The starting design was a 67-residue helical minibinder that rested its second and third helices against a glyoxalase from Flavobacteriaceae.

Target sequence: MSVNSRDEKIIQIRPEISSAQVLGDTSSIEAFQNTVLRPLLKFQNEHIVSTFLTELKNKKQDFNQLNNLEKTSSIDNHFKSNMALKQQLLGIVIGLFTAKELITYHKDSSIFNKRIFSMLKERLKDQLISLN

Starting sequence: HEDPGAAGRTLRELAAELADLVARGAPEEELEEAFVEYRAQLKEKKYKSQAFDIYMKLLTKWDVLNQ

Predicted structure:
């Protein structure tokens, strides 16, 4: 009874993505990507960016002084080897799954994690790297 | 010479067209059609991971630009 109320609120806060219905495939990781992950990453965008930049500041890495290639390498390297940051960012996304979505995720978490980290990494690049 | 139509275009050509539409901020309907076409070609050609990665990068950029 109360579980349905939480999940209803979680769905209601998600931004609408008009293309998700057209691109989705209900039987694949891509359907989950389009209907769950894309809305949640948009919703959590500011927390994703702030968490990444705070980590770099705490490690005394001056991200803003890097050129575009160095910024790309910095983001790539953190997703390669900074396990604490990766788990924190993953928690920001997973924490807003519905009960059904969490069950789906746990059936193939390795595959879903790979997709989530790829999407997080690309979002950070698009938010933090200016292209001229 | 006649174009063979959508079935004759390469994934590279479709990706370049899609990237241009995203960068120009093309109308939502036009972008939706282009993403649908590119995704359909990825499925039909049993895409390699590199081609799907390009699709994902462009989709993410579109989502970011609509923030």
């Amino acid at each position: 009874m109360s579980v349905n109320s939480r999940d209803e609120k979680i769905i209601q806060i998600r931004p609408e993505i008009s293309s998700a219905q057209v691109l989705g495939d209900t039987s694949s990781i891509e359907a989950f990507q389009n209907t769950v992950l894309r809305p949640l990453l948009k919703f959590q965008n500011e927390h994703i960016v702030s968490t990444f930049l705070t980590e770099l500041k705490n490690k005394k890495q001056d991200f803003n002084q890097l050129n575009n290639l160095e910024k790309t390498s910095s983001i790539d390297n953190h997703f390669k080897s900074n396990m604490a940051l990766k788990q924190q960012l993953l928690g920001i996304v997973i924490g807003l799954f519905t009960a059904k979505e969490l069950i789906t995720y746990h059936k193939d978490s390795s595959i879903f994690n790979k997709r989530i980290f790829s999407m997080l990494k690309e979002r950070l690049k698009d938010q933090l790297i200016s292209l001229n | 010479h006649e174009d063979p139509g959508a079935a004759g275009r390469t994934l590279r050509e479709l990706a370049a067209e899609l990237a241009d539409l995203v960068a120009r901020g093309a109308p939502e309907e036009e972008l939706e059609e282009a993403f649908v076409e590119y995704r359909a070609q990825l499925k039909e050609k049993k895409y390699k991971s590199q081609a799907f990665d390009i699709y994902m990068k462009l989709l993410t950029k579109w989502d970011v630009l609509n923030q």

All structures and binding outcomes described here were computed rather than measured.

Helix 2 of the binder followed the target loop from S18 to D25 and reached target E30. Helix 3 lay across the target's helices, meeting E30, Q33 and R38 and the stretch from R115 to Q127. Substitutions always refer to the binder, and each mutant was compared with the parent sequence, the best design at that point.

The first mutant combined K57H and K61H in helix 3. K57 had rested against target E122, while K61 had formed a salt bridge and a backbone hydrogen bond with target D126. Our calculations indicated that the pair strongly disfavored complex formation. No reliable pose emerged, but short, mostly neutral histidines probably suited this acidic patch less well than lysines.

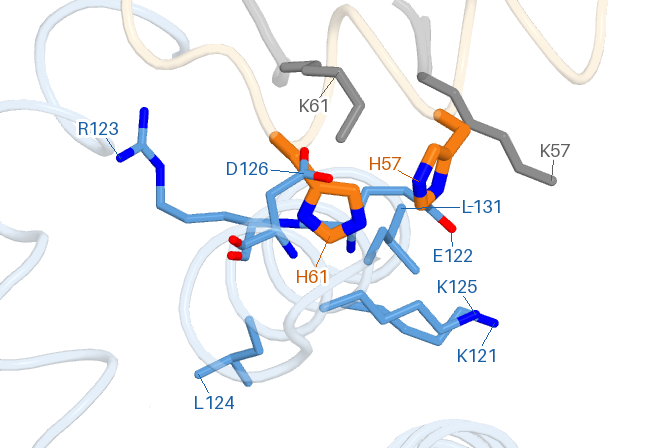
K57H and K61H overlaid on the parent's pose near target E122 and D126, with old side chains gray, new ones orange and target residues blue. These views use one predicted model apiece and draw its polar contacts as dashes; the text follows the consensus of the predictions, so the two can differ.

E28D shortened a helix 2 residue hydrogen-bonded to target S18, and D63E lengthened a helix 3 residue paired with target R38. Their predicted effect was to weaken binding greatly. The binder could not be placed with confidence. Since both charges were preserved, side-chain length may have mattered at either site.

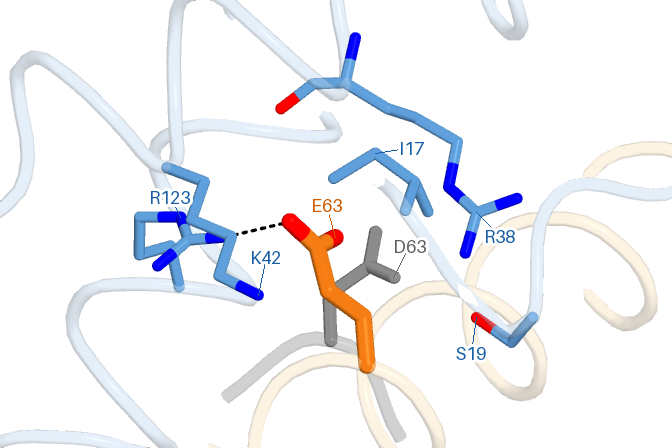
D63E beside target R38, K42 and R123.

R39K altered the helix 2 arginine that formed a salt bridge with target E30, and K57R replaced the lysine against target E122. The computed result was poorer binding. The pose was uncertain, but retaining positive charge was apparently insufficient at one or both positions.

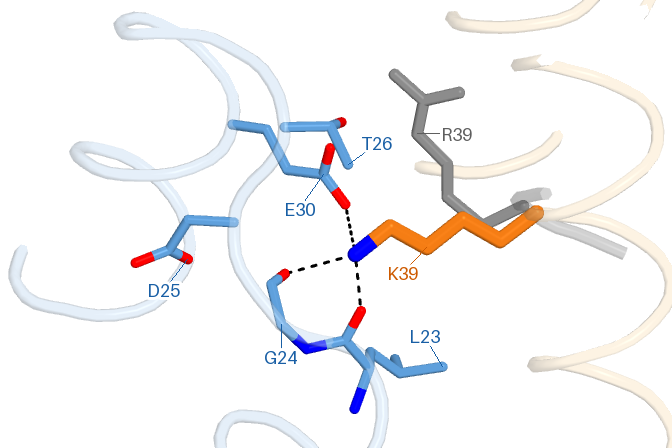
R39K near target D25, T26 and E30.

R39H and D63K replaced the salt-bridge partners of target E30 and R38, respectively. This mutant was expected to bind far more weakly than the parent sequence. No dependable structure resulted, although a lysine facing target R38 and K42 would plausibly be repelled.

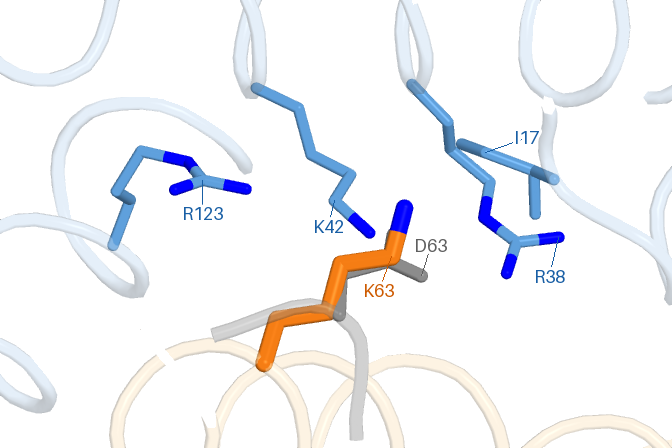
D63K superimposed on the parent's pose near target R38 and K42.

T10I in helix 1 and E29A in helix 2 changed residues with no consistent target contact. The modelled interaction gained considerable strength, and this mutant became the parent sequence. Neither new residue engaged the target, but salt bridges appeared from binder E28 to target R38 and from binder K48 to target D25. Binder F52 traded target R115 for Q33, while binder R39 and W62 lost their packing against target E30 and S19, respectively. The benefit was presumably indirect, perhaps through better internal packing or alanine's preference for helices.

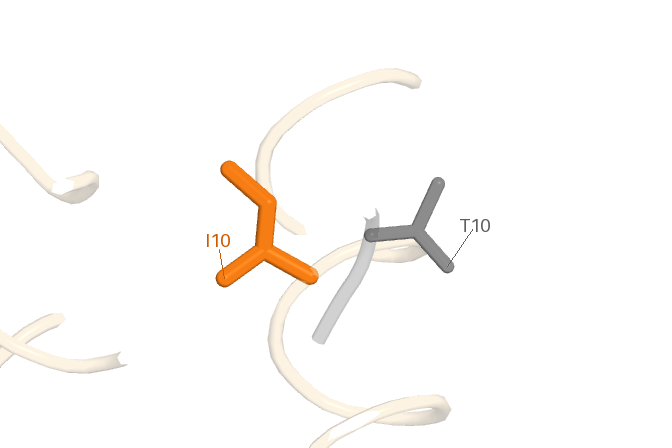
T10I, with no target residue near enough to draw.

R39D and K61L came next. R39 by then engaged target D25, T26 and E30, and K61 still paired with target D126. Calculations indicated that these substitutions disfavored association. L61 kept the packing and backbone hydrogen bond without the salt bridge, and D39 sat near the like charge of target D25. Poorer charge matching at either site could account for the loss.

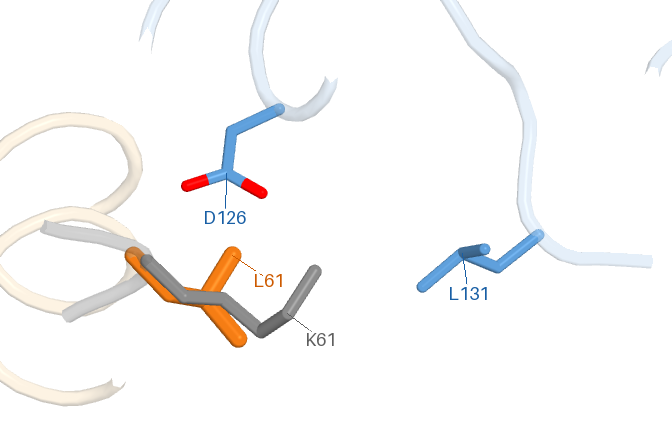
K61L beside target D126 and L131.

E37R changed a helix 2 residue without steady target contact, while F52W enlarged the helix 3 ring lying against target E30 and Q33. Together they were predicted to strengthen binding greatly, and both were carried into the parent sequence. R37 remained unengaged, whereas W52 spread across target T26, E30, Q33 and N34 and hydrogen-bonded to Q33. The indole's broad face and hydrogen-bond donor offered a likely explanation, although R37 may also have contributed.

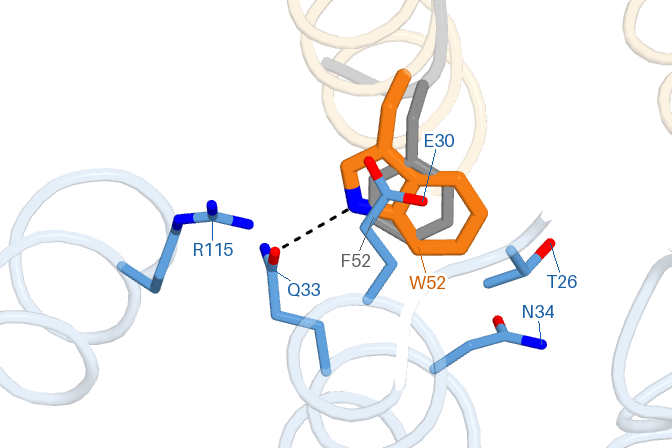
F52W among target T26, E30, Q33 and N34.

E28H replaced the glutamate touching target S18, S19 and R38, and L59E replaced a helix 3 leucine lying against that same arginine. The net prediction was much poorer binding. H28 hydrogen-bonded to target S19 but lost the links to S18 and R38. E59 formed its own salt bridge to target R38, yet binder K61, D63 and Q67 all lost contacts. The new ion pair apparently could not offset these disruptions.

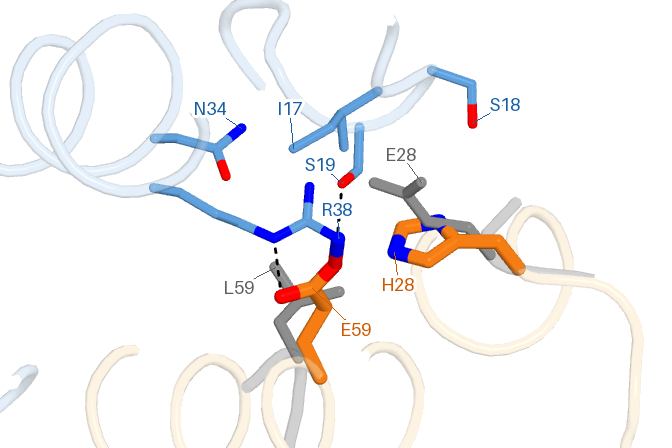
E28H and L59E near target S18, S19 and R38.

E28K reversed a charge facing target R38, and Q67M replaced the terminal glutamine that touched target N45 and hydrogen-bonded to target R123. Expected binding was far weaker than that of the parent sequence. Without a trustworthy pose, repulsion from the arginine and loss of the hydrogen bond remained only plausible causes.

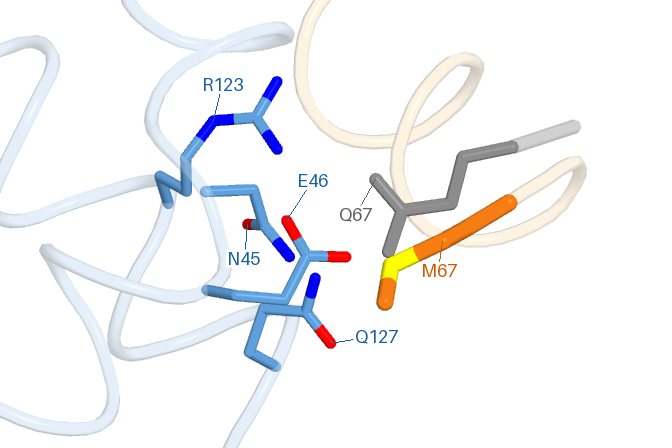
Q67M overlaid on the parent's pose near target N45 and R123.

E30A changed the binder's own E30, which had no stable target partner, and W52F shrank the ring spanning target T26, E30, Q33 and N34. The computed interaction lost strength against the parent sequence. F52 gave up target T26 and the hydrogen bond to Q33, which probably outweighed a new salt bridge between binder D53 and target R115.

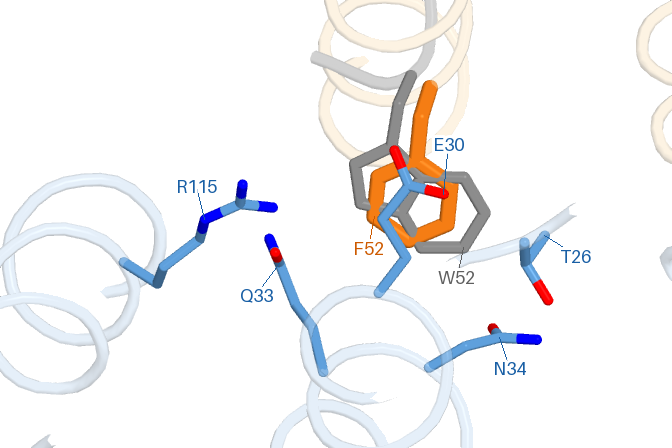
W52F with target T26, Q33, N34 and R115.

A29E restored the original glutamate, and Y47F removed a hydroxyl in helix 3; neither old residue had consistently touched the target. Our calculations showed complex formation to be strongly disfavored. Both new residues stayed off the interface and binder V36 gained contact with target V22, so the contacts did not explain the result. It was consistent with an earlier benefit from E29A, without isolating one.

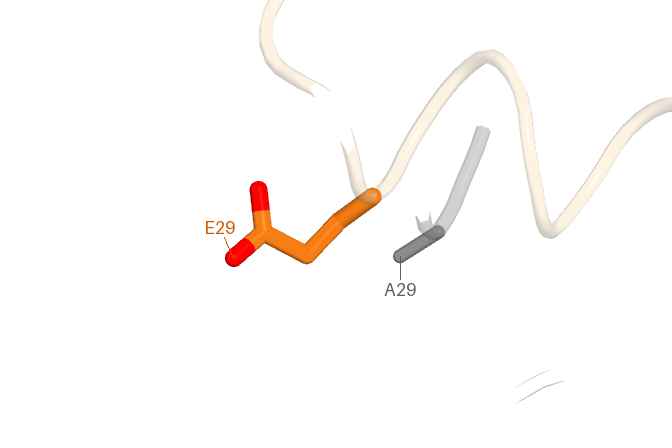
A29E with the parent binder laid onto the mutant's pose and no target residue within drawing range.

L59E and V64A replaced hydrophobic helix 3 residues, the leucine against target R38 and the valine against target R123, D126 and Q127. Their modelled effect was to weaken binding sharply. The pose was unresolved, but both original residues may have served to cover the nonpolar stems of polar target side chains.

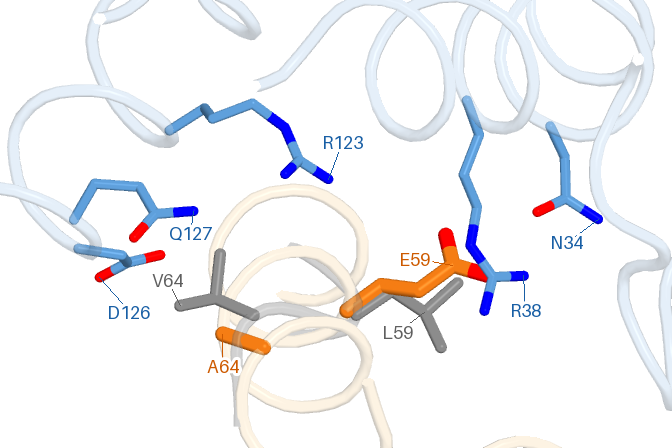
L59E and V64A superimposed on the parent's pose near target R38, R123, D126 and Q127.

E32I changed a helix 2 residue touching target L23, and W52D put an acid in place of the indole spanning target T26 to N34. The predicted outcome was much poorer binding. I32 touched target S19 as well as L23, but D52 met only the like-charged target E30. Binder R39 and K48 lost their salt bridges, while binder M56 gained target S118, M119 and E122. Lost packing and repulsion may have shifted the binder away from the acidic patch.

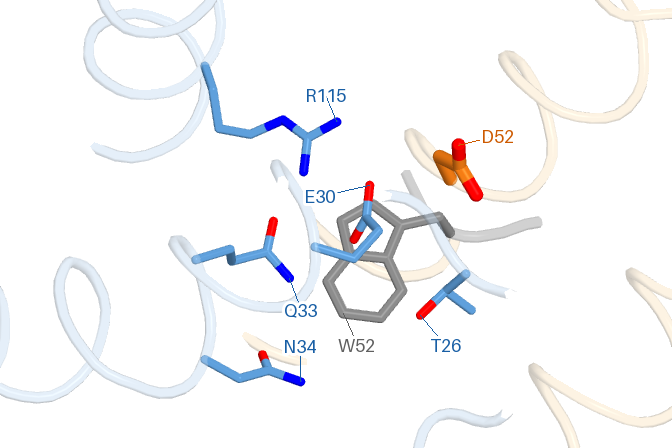
W52D near target E30, Q33 and N34.

R39Y replaced the arginine bridging target D25 and E30, and W52H reduced the ring hydrogen-bonded to target Q33. Binding was expected to fall far below that of the parent sequence. Y39 made a hydrogen bond to target D25 but no salt bridge, H52 touched only target E30, and binder M56 lost target R38. Reduced charge pairing and coverage probably both contributed.

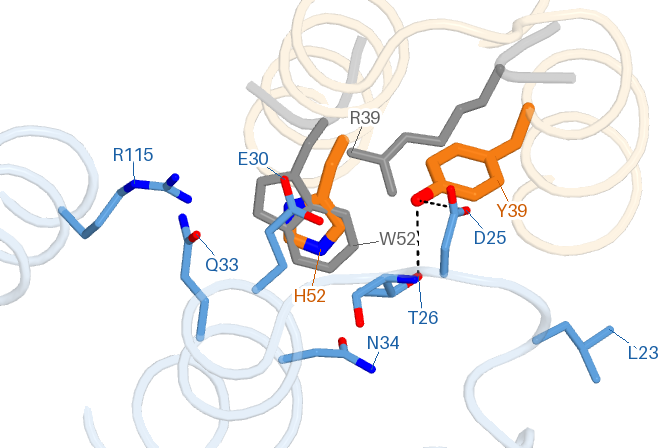
R39Y and W52H near target D25, E30 and Q33.

W52F, at the site against target T26, E30, Q33 and N34, was next paired with L58A, at a helix 3 position lacking steady target contact. The predicted interaction lost strength. F52 retained only target E30 and Q33, and A58 remained unengaged. The smaller ring was a likely cause, though an effect on the binder's own packing was possible.

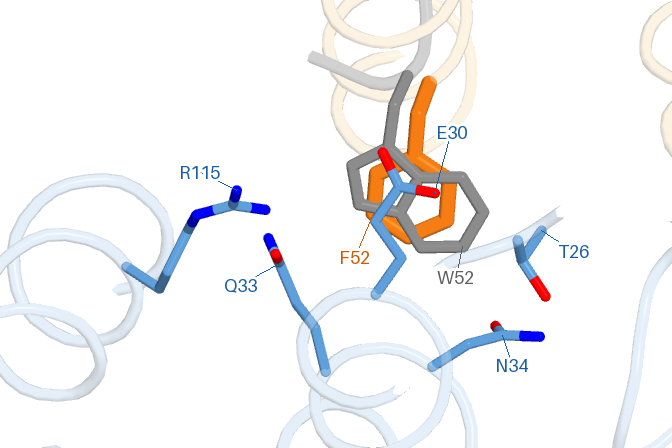
W52F beside target T26, E30, Q33 and N34.

R39A truncated the partner of target D25 and E30, and D63E extended the aspartate bridging target R38 and K42. Calculations indicated that this combination strongly disfavored the complex. No convincing pose was found. Alanine cannot form salt bridges, and the longer acid may have fitted its basic partners poorly.

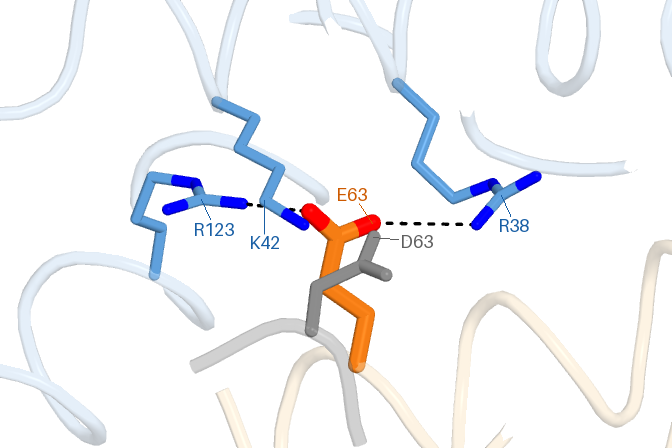
D63E with target R38, K42 and R123.

W52Q removed the ring covering target T26 to N34, and Q67S shortened the residue reaching target N45 and R123. The computed result was far poorer binding. Q52 packed against and hydrogen-bonded to target E30 alone, while S67 only grazed target K42. As in the W52D mutant, binder R39 and K48 lost their salt bridges and M56 gained target S118, M119 and E122, suggesting that the shift did not require a negative charge at position 52.

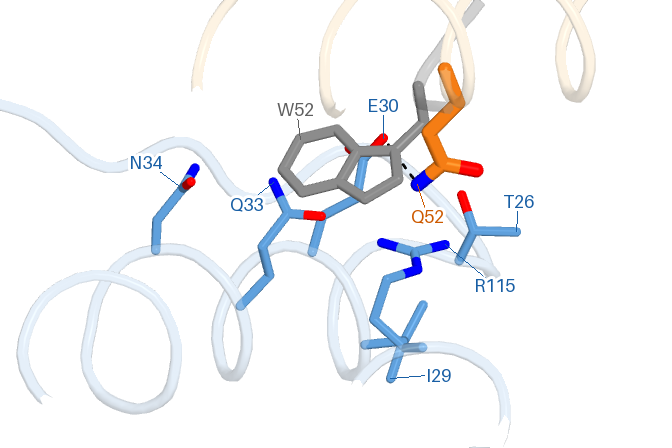
W52Q near target T26, E30 and Q33.

A16E altered a helix 1 residue with no regular target contact, and W52F again replaced the indole bonded to target Q33. Expected binding was weaker than that of the parent sequence. E16 found no partner, and F52 touched only target E30 and Q33. Similar losses alongside three different companion substitutions pointed to W52F as the probable cause.

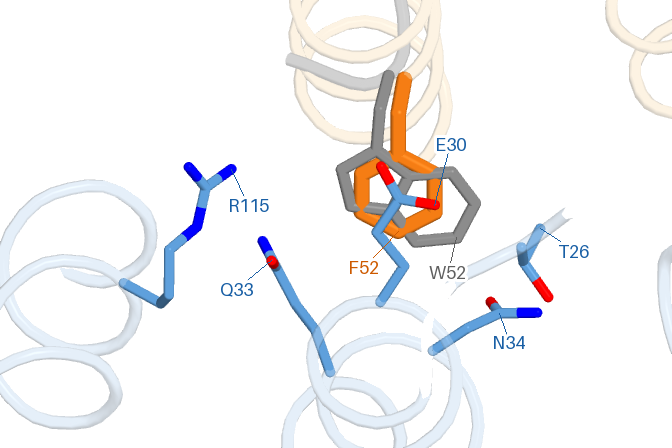
W52F among target T26, E30, Q33 and N34.

The best design overall carried T10I, E29A, E37R and F52W. Its interface was modelled with confidence, and it was predicted to bind far better than the starting design.

Final sequence: HEDPGAAGRILRELAAELADLVARGAPEAELEEAFVRYRAQLKEKKYKSQAWDIYMKLLTKWDVLNQ

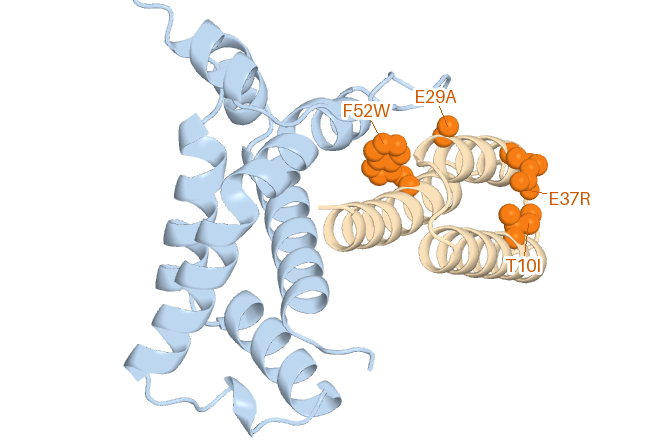
The final complex, with the target pale blue, the binder pale orange and side chains that differ from the start as orange spheres.

The predictions favored a large aromatic side chain able to donate a hydrogen bond at binder position 52, where tryptophan covered target T26, E30, Q33 and N34. Around it they favored matched charges: binder R39 and K48 at the acidic patch of target D25 and E30, K61 at target D126, E28 at target R38, and D63 between target R38 and K42. Nonpolar packing came from F35 on target L23, M56 and L59 on target R38, and V64 on target R123, D126 and Q127, with binder E32, K57, T60 and Q67 completing the interface. Away from the target, I10 and A29 appeared worth keeping together.

Because substitutions came in pairs, preferences at individual positions remained inferences. With that limit, the predictions argued against smaller residues at binder position 52, an acid at 59, and removing or reversing the paired charges. Even charge-preserving swaps at 28, 39 and 63 occurred only in mutants with weaker predicted binding, suggesting that this target called for suitable reach and shape as well as charge.